# Mutating a nanobody against a bacterial YCII-related protein

A tryptophan sits on a strand of the target, a bacterial YCII-related domain-containing protein, in a site bordered by helices and loops. The binder is a nanobody.

Target sequence: MKFLVSVIDSQTRSPHTPQEIKAIDDFNDKLSAHGQRIFAGGLDSPASAIVFDNRNGANKSSEGPFISSDEFFSGFWIIEAESMEIAKELAAEGSRSCNRKVELRPLLG

Starting nanobody: QVQLVESGGGLVQAGDSLRLSCAASGLTLSDYIMGWFRQAPGREREFVASIQWSDGTTYGTDSVKGRFAISRDNAKNTMYLQMNSLKPEDTAVYYCAAVRYIPYGNSKWYWGQGTQVTVSS

Predicted structure:
Amino acid sequence: MKFLVSVIDSQTRSPHTPQEIKAIDDFNDKLSAHGQRIFAGGLDSPASAIVFDNRNGANKSSEGPFISSDEFFSGFWIIEAESMEIAKELAAEGSRSCNRKVELRPLLG
Amino acid sequence: QVQLVESGGGLVQAGDSLRLSCAASGLTLSDYIMGWFRQAPGREREFVASIQWSDGTTYGTDSVKGRFAISRDNAKNTMYLQMNSLKPEDTAVYYCAAVRYIPYGNSKWYWGQGTQVTVSS
């Protein structure tokens, strides 16, 4: 089963400390050792986002995030886990490692 | 080819000061965070302090806040840790580290050999 673990940040918290960086690397190494790390990446600030809306040929775009919020996604993991229970444990560990709120969401398929 | 070389460790009394140095070679430090970690016997290696090389922004763990000061010399590619009001609890091997952070990827870490600091009561 595949899951998206999204990292949530706020305007008052960034960048990562060296302690957090090391914990993230140790977590990534652990995921990889168990075949559980598919991909991970960081996201630039919401100010760097661009929204494209071509529903029904609308041909619209705008700068900034699709929703204005004090919290936003700053990074993510795509993980492979045998069950939702294992995925919950990995998400909790990921949250501790990056010292950020995370959202766990199963991928469809 | 990358080397981090610590110096300045030793045996001191509680309340004394020491200054650690870490000389870096083989890196373009402007892309790196440099820092100090320490490891006491039977304990895990723990973060002490760091400096973002490009802008001089520093971080320090709560247990050393106000006692330890990290600094850099760009011309010498050298980081320093000024350790004041040393306590027996500060006894550890101190490691210099350099990291180029890759967000949520695996960052590249380099480590020095370590220098022993022993604080007697």

Every structure here is a prediction, and every verdict on binding comes from scoring those models, without any measurement. Numbering is sequential along each chain, not by an antibody scheme.

The tryptophan is target W77, which lines a pocket with V7, H16, I24, G41, G75 and C98. Each variant below mutates the incumbent, the best nanobody so far, and is compared with it.

## Y to L at position 59

Binder Y59, in CDR2, only grazes target T17 and P18. The mutation is expected to help, and the variant becomes the incumbent. Leucine packs against T17, perhaps fitting this loop better than a broad ring.

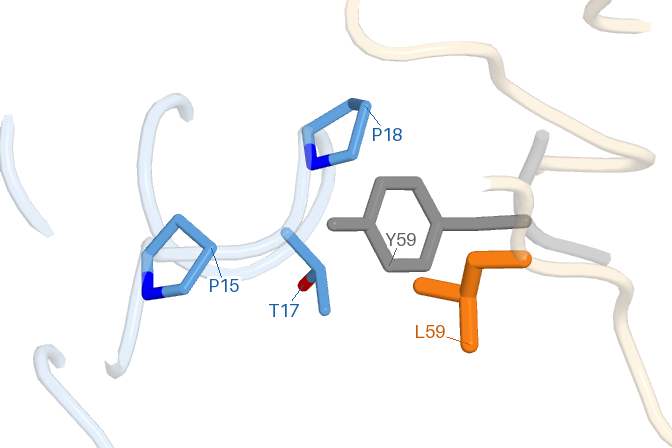
Y to L at position 59 near target P15, T17 and P18, with the old side chain gray, the new orange and the target blue. Throughout, dashed lines are the polar contacts of just the one model drawn; only those that persist from model to model count as bonds in the text.

## V to G at position 99, Y to L at position 104

In CDR3, V99 rests on target I21. Y104 fills the pocket and hydrogen-bonds to target H16. Predicted binding is greatly reduced, and the incumbent stays. No reliable pose emerges, plausibly because both mutations remove hydrophobic bulk.

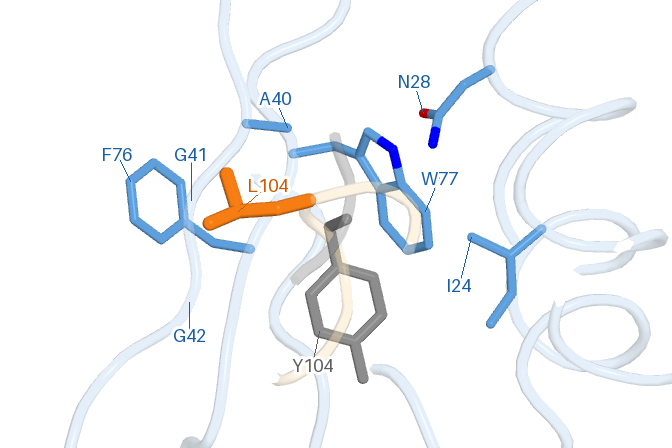
Y to L at position 104, near target I24, G41 and W77.

## T to R at position 57

T57, in CDR2, makes no lasting contact with the target. Predicted binding is essentially unchanged, so the mutation is not kept. Arginine finds no steady partner either, and binder P103 stops packing on target G42.

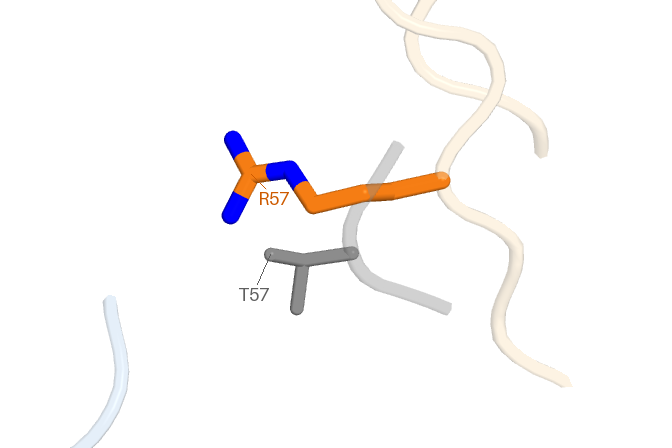
T to R at position 57, with no target residue close enough to draw.

## T to R at position 57, P to W at position 103, Y to R at position 104

T57 has no partner, P103 packs and hydrogen-bonds at target G42, and Y104 occupies the pocket. This variant is superior by the score and becomes the incumbent.

The pose shifts. W103 takes over the pocket, while R104 packs on target A40 and keeps a backbone hydrogen bond to target R37. Binder I102 now pairs with the G42 backbone. R57 forms a salt bridge with target D9 and hydrogen-bonds to the S10 and R13 backbone, despite lying near the target's positive R100. Since arginine at 57 achieves nothing alone, the CDR3 mutations probably bring it within reach.

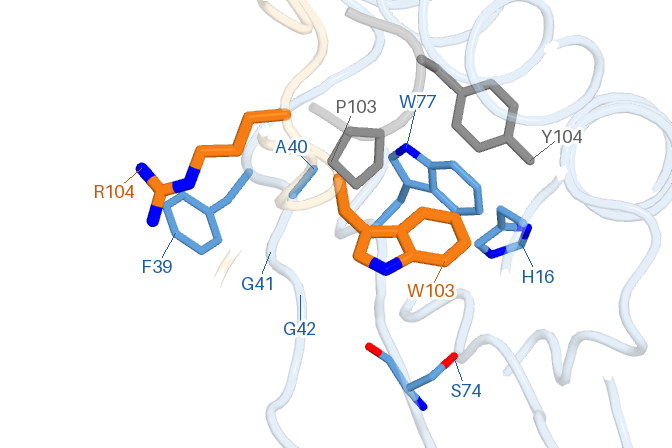
P to W at position 103 and Y to R at position 104, with the old binder laid onto the new pose, near target H16, A40 and W77.

## S to K at position 54

S54, in CDR2, brushes target D44. Predicted binding is improved, and K54 is carried forward. Lysine's length likely helps, letting it lie against D44 and hydrogen-bond to the target's L43 backbone. R57 also no longer sits close to target R100.

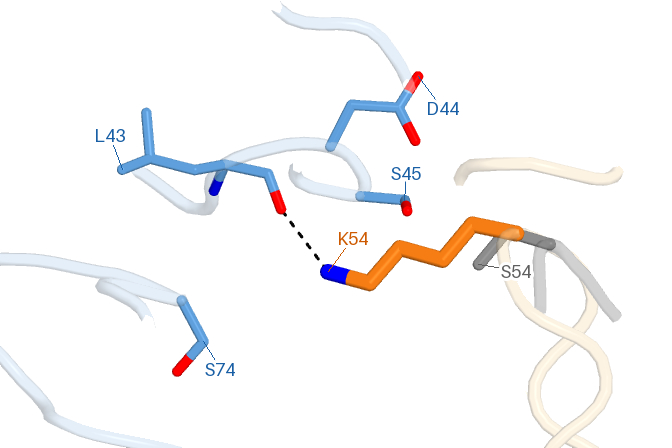
S to K at position 54, near target L43 and D44.

## T to I at position 58, Y to R at position 101

T58 skims target S14 and P15, while Y101 packs on target H16 and hydrogen-bonds to it. The pair is expected to hurt and is dropped. I58 remains marginal. R101 leaves H16 for the target's L43 backbone, apparently displacing K54, and I102 loses its bond to target G42.

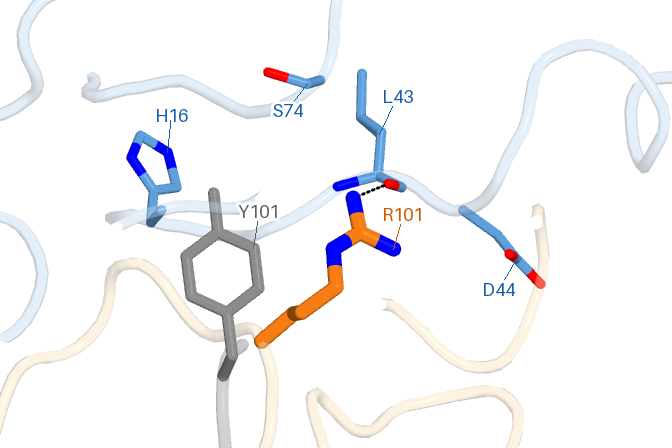
Y to R at position 101, near target H16 and L43.

## W to P at position 103

W103 fills the pocket around target W77. The variant is far inferior by the score and is discarded. Its pose is uncertain. Proline presumably sufficed earlier because Y104 supplied the pocket's aromatic ring, which neither position now offers.

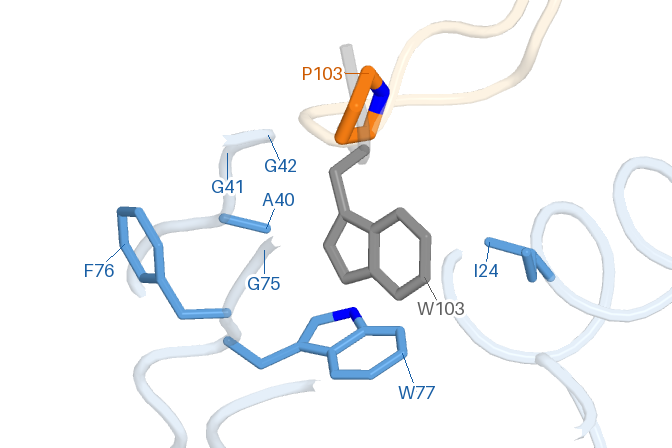
W to P at position 103, near target I24, G41 and W77.

## V to L at position 99

V99 lies against target I21. Predicted binding is sharply reduced, so valine stays. Leucine still touches I21, and the contacts do not explain the loss.

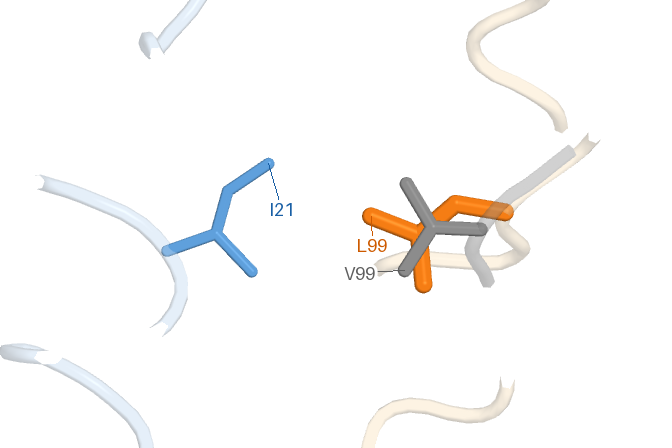
V to L at position 99, beside target I21.

## R to S at position 57, V to Y at position 99

R57 engages target D9, S10, Q11 and R13, and V99 touches target I21. These mutations are expected to hurt badly, and neither is kept. The model settles on no dependable pose. Either losing the salt bridge or crowding position 99 could be responsible.

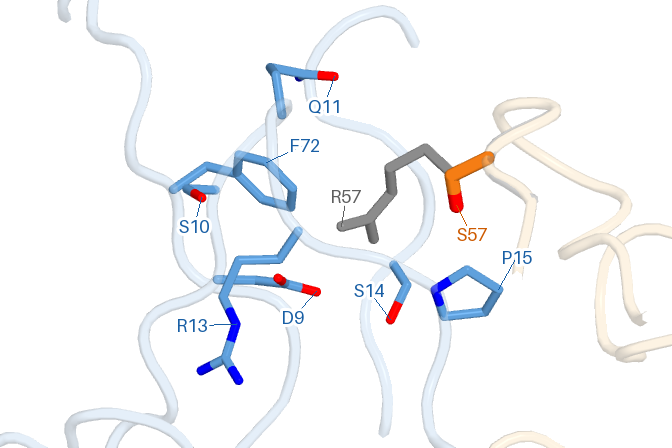
R to S at position 57, laid onto the earlier pose, near target D9, S10 and R13.

## I to N at position 33, L to E at position 59, Y to F at position 101

I33, in CDR1, grazes target P15, H16 and I21. L59 covers target S14, P15 and T17, and Y101 bonds to H16. Predicted binding is much reduced, leaving the incumbent in place.

N33 hydrogen-bonds to the H16 backbone, E59 bonds to S14, and F101 packs on target H16, I21 and I24. The new bonds may not repay the cost of taking polar groups out of water, but no mutation is isolated.

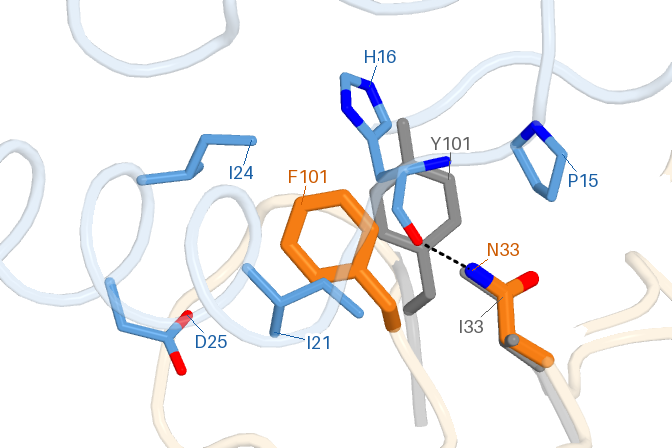
Y to F at position 101 and I to N at position 33, near target H16, I21 and I24.

## R to T at position 57

R57 pairs with target D9 and bonds to the neighboring backbone. The variant is far inferior by the score and is set aside. No trustworthy pose remains. Arginine, dispensable in the original pose, seems to anchor the shifted one, where threonine lacks the reach and charge.

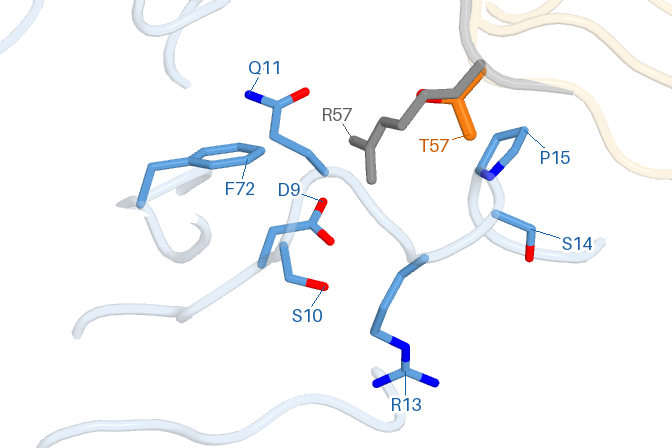
R to T at position 57, laid onto the earlier pose, near target D9, S10 and R13.

## R to D at position 57, T to V at position 58, Y to G at position 101

R57 holds target D9, T58 skims S14 and P15, and Y101 contacts H16. Predicted binding is heavily reduced, and all three residues stay as they were. D57 merely packs on target P15, V58 stays peripheral, and G101 has no steady contact. K54 gains a salt bridge to target D44, which probably cannot offset the lost D9 and H16 interactions.

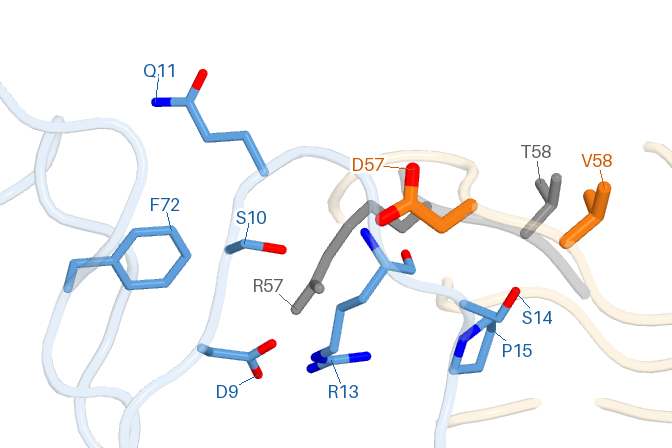
R to D at position 57 and T to V at position 58, near target D9, S14 and P15.

## R to T at position 57, L to Y at position 59, W to P at position 103

R57 grips target D9, L59 covers the S14 to T17 loop, and W103 fills the pocket. Restoring the starting residues is expected to hurt severely, and the incumbent holds. No convincing pose forms, as with the single reversions at 57 and 103.

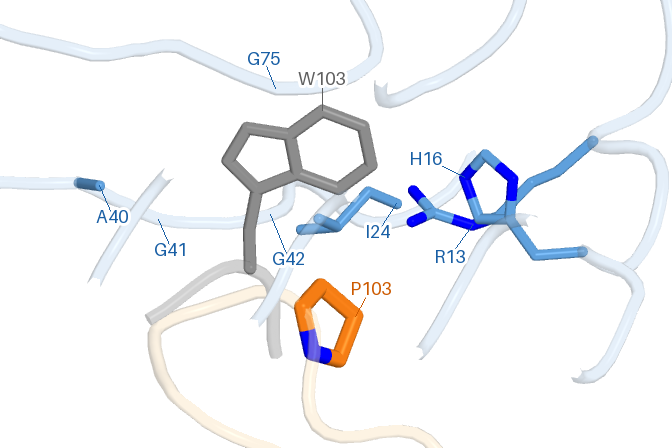
W to P at position 103, near target H16, I24 and G41.

## L to I at position 59

L59 packs against target S14, P15 and T17. By the score, isoleucine is much inferior and is not adopted. It retains only S14, and K54 stops packing on target D44. Branching nearer the backbone may fit poorly here.

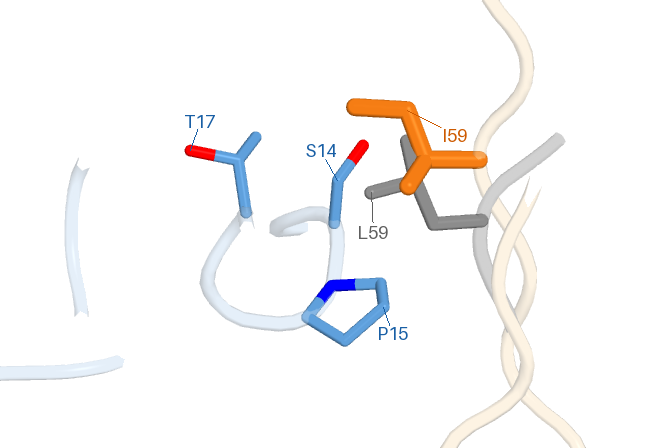
L to I at position 59, near target S14, P15 and T17.

## L to V at position 59

The incumbent's leucine again lies across target S14, P15 and T17. Predicted binding is strongly reduced, so it remains. Valine touches all three, though K54 again loses its packing on target D44. The contacts explain little, but valine shares isoleucine's early branch.

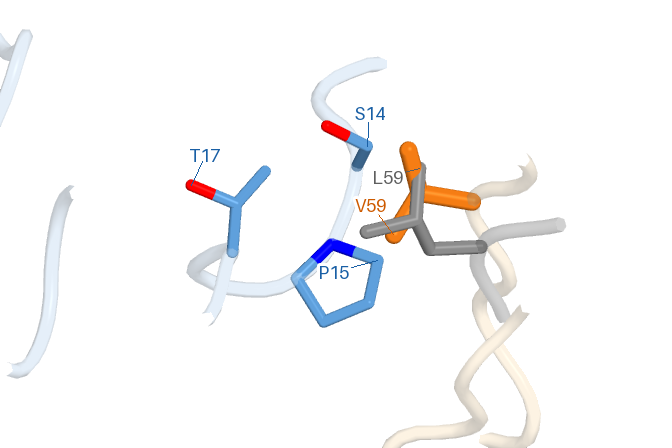
L to V at position 59, near target S14, P15 and T17.

## D to E at position 31, Y to H at position 101

D31, in CDR1, has no steady partner, while Y101 packs on and bonds to target H16. The pair is expected to help, and both mutations enter the incumbent.

E31 also lacks a steady contact. H101 packs on target H16 and I24 without the hydrogen bond, and binder N106 gains a backbone bond to target D25. The smaller ring may fit better, although neither mutation is tested alone.

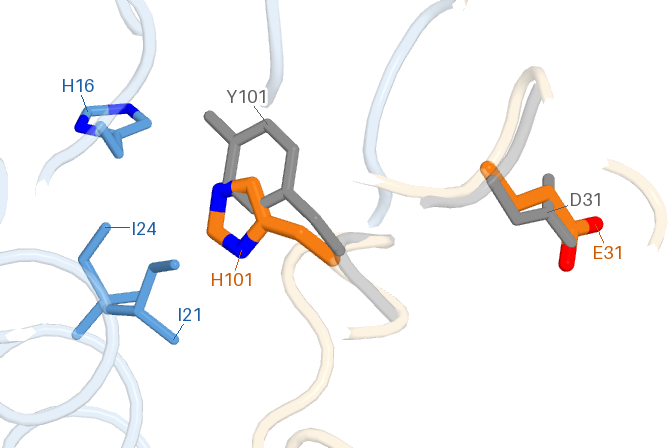
Y to H at position 101 and D to E at position 31, with target H16, I21 and I24.

## I to F at position 33, L to K at position 59

I33 grazes target P15, H16 and I21, and L59 now rests on S14 and T17. The variant is far inferior by the score and is dropped. F33 packs on I21 and K59 spans the loop, but H101 loses target H16. K54 trades its bond to target L43 for a D44 salt bridge. The larger side chains may disturb their neighbors.

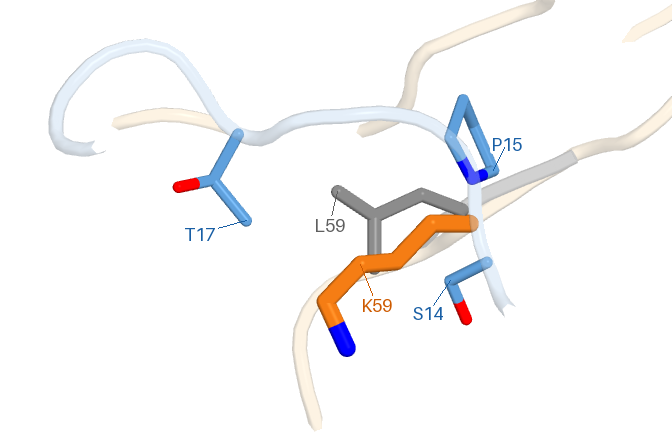
L to K at position 59, near target S14, P15 and T17.

## D to N at position 55, S to R at position 107

D55 brushes target S45, and S107 hydrogen-bonds to target D25 through both backbone and side chain. Predicted binding is greatly reduced, and neither mutation survives. N55 has no steady contact. R107 forms a salt bridge with D25 and packs on target I21, but K54 loses target L43, and Q52 and R57 lose target P15. Arginine's bulk may unsettle the fit.

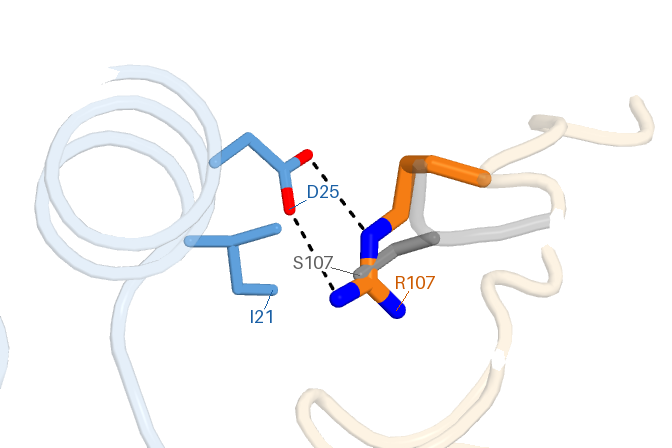
S to R at position 107, near target I21 and D25.

## I to V at position 51, S to T at position 107

I51 skims target P15, and S107 bonds to target D25. Predicted binding is about the same, so the incumbent stands. V51 has no steady contact, and N106 loses its D25 bond. T107 preserves serine's hydrogen bonds, likely because it keeps a hydroxyl on a short side chain.

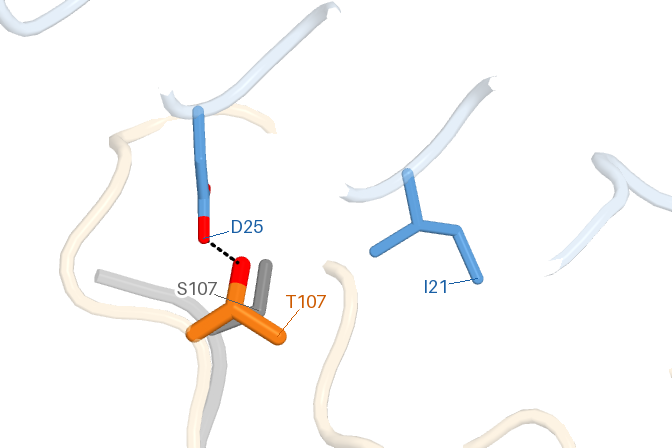
S to T at position 107, near target I21 and D25.

## The resulting nanobody

The best design carries E31, K54, R57, L59, H101, W103 and R104. Its modelled interface is confident, and predicted binding is greatly improved over the start.

Final sequence: QVQLVESGGGLVQAGDSLRLSCAASGLTLSEYIMGWFRQAPGREREFVASIQWKDGRTLGTDSVKGRFAISRDNAKNTMYLQMNSLKPEDTAVYYCAAVRHIWRGNSKWYWGQGTQVTVSS

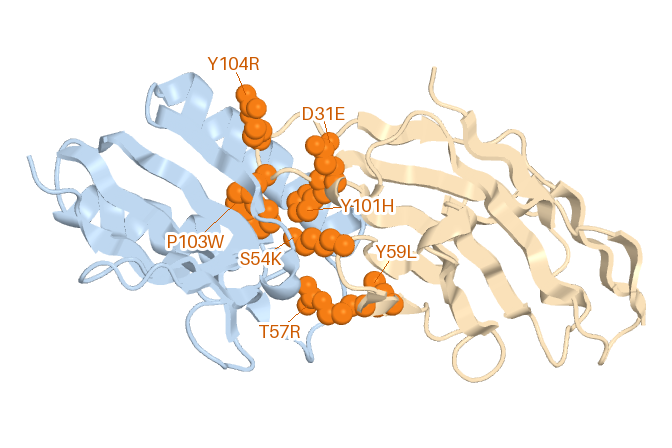
The final complex, with the target pale blue, the binder pale orange and the mutated side chains as orange spheres.

## What this target wants

The predictions favor a large aromatic side chain in the target's W77 pocket, supplied here by binder W103. In this pose they also favor arginine at 57 for target D9, lysine at 54 for the L43 backbone, and leucine at 59 against the S14 to T17 loop.

Around these, the models prefer valine at 99 against target I21, a ring such as histidine at 101 beside H16, and a small hydroxyl-bearing residue at 107 for D25. Backbone bonds from binder 102 and 104 to target G42 and R37 complete the interface.

They argue against emptying the pocket, shortening R57, or assuming that similar hydrophobic residues are interchangeable at 59 and 99. An extra salt bridge is not enough either: variants that gain one at target D44 or D25 while losing other contacts are all predicted to bind much worse.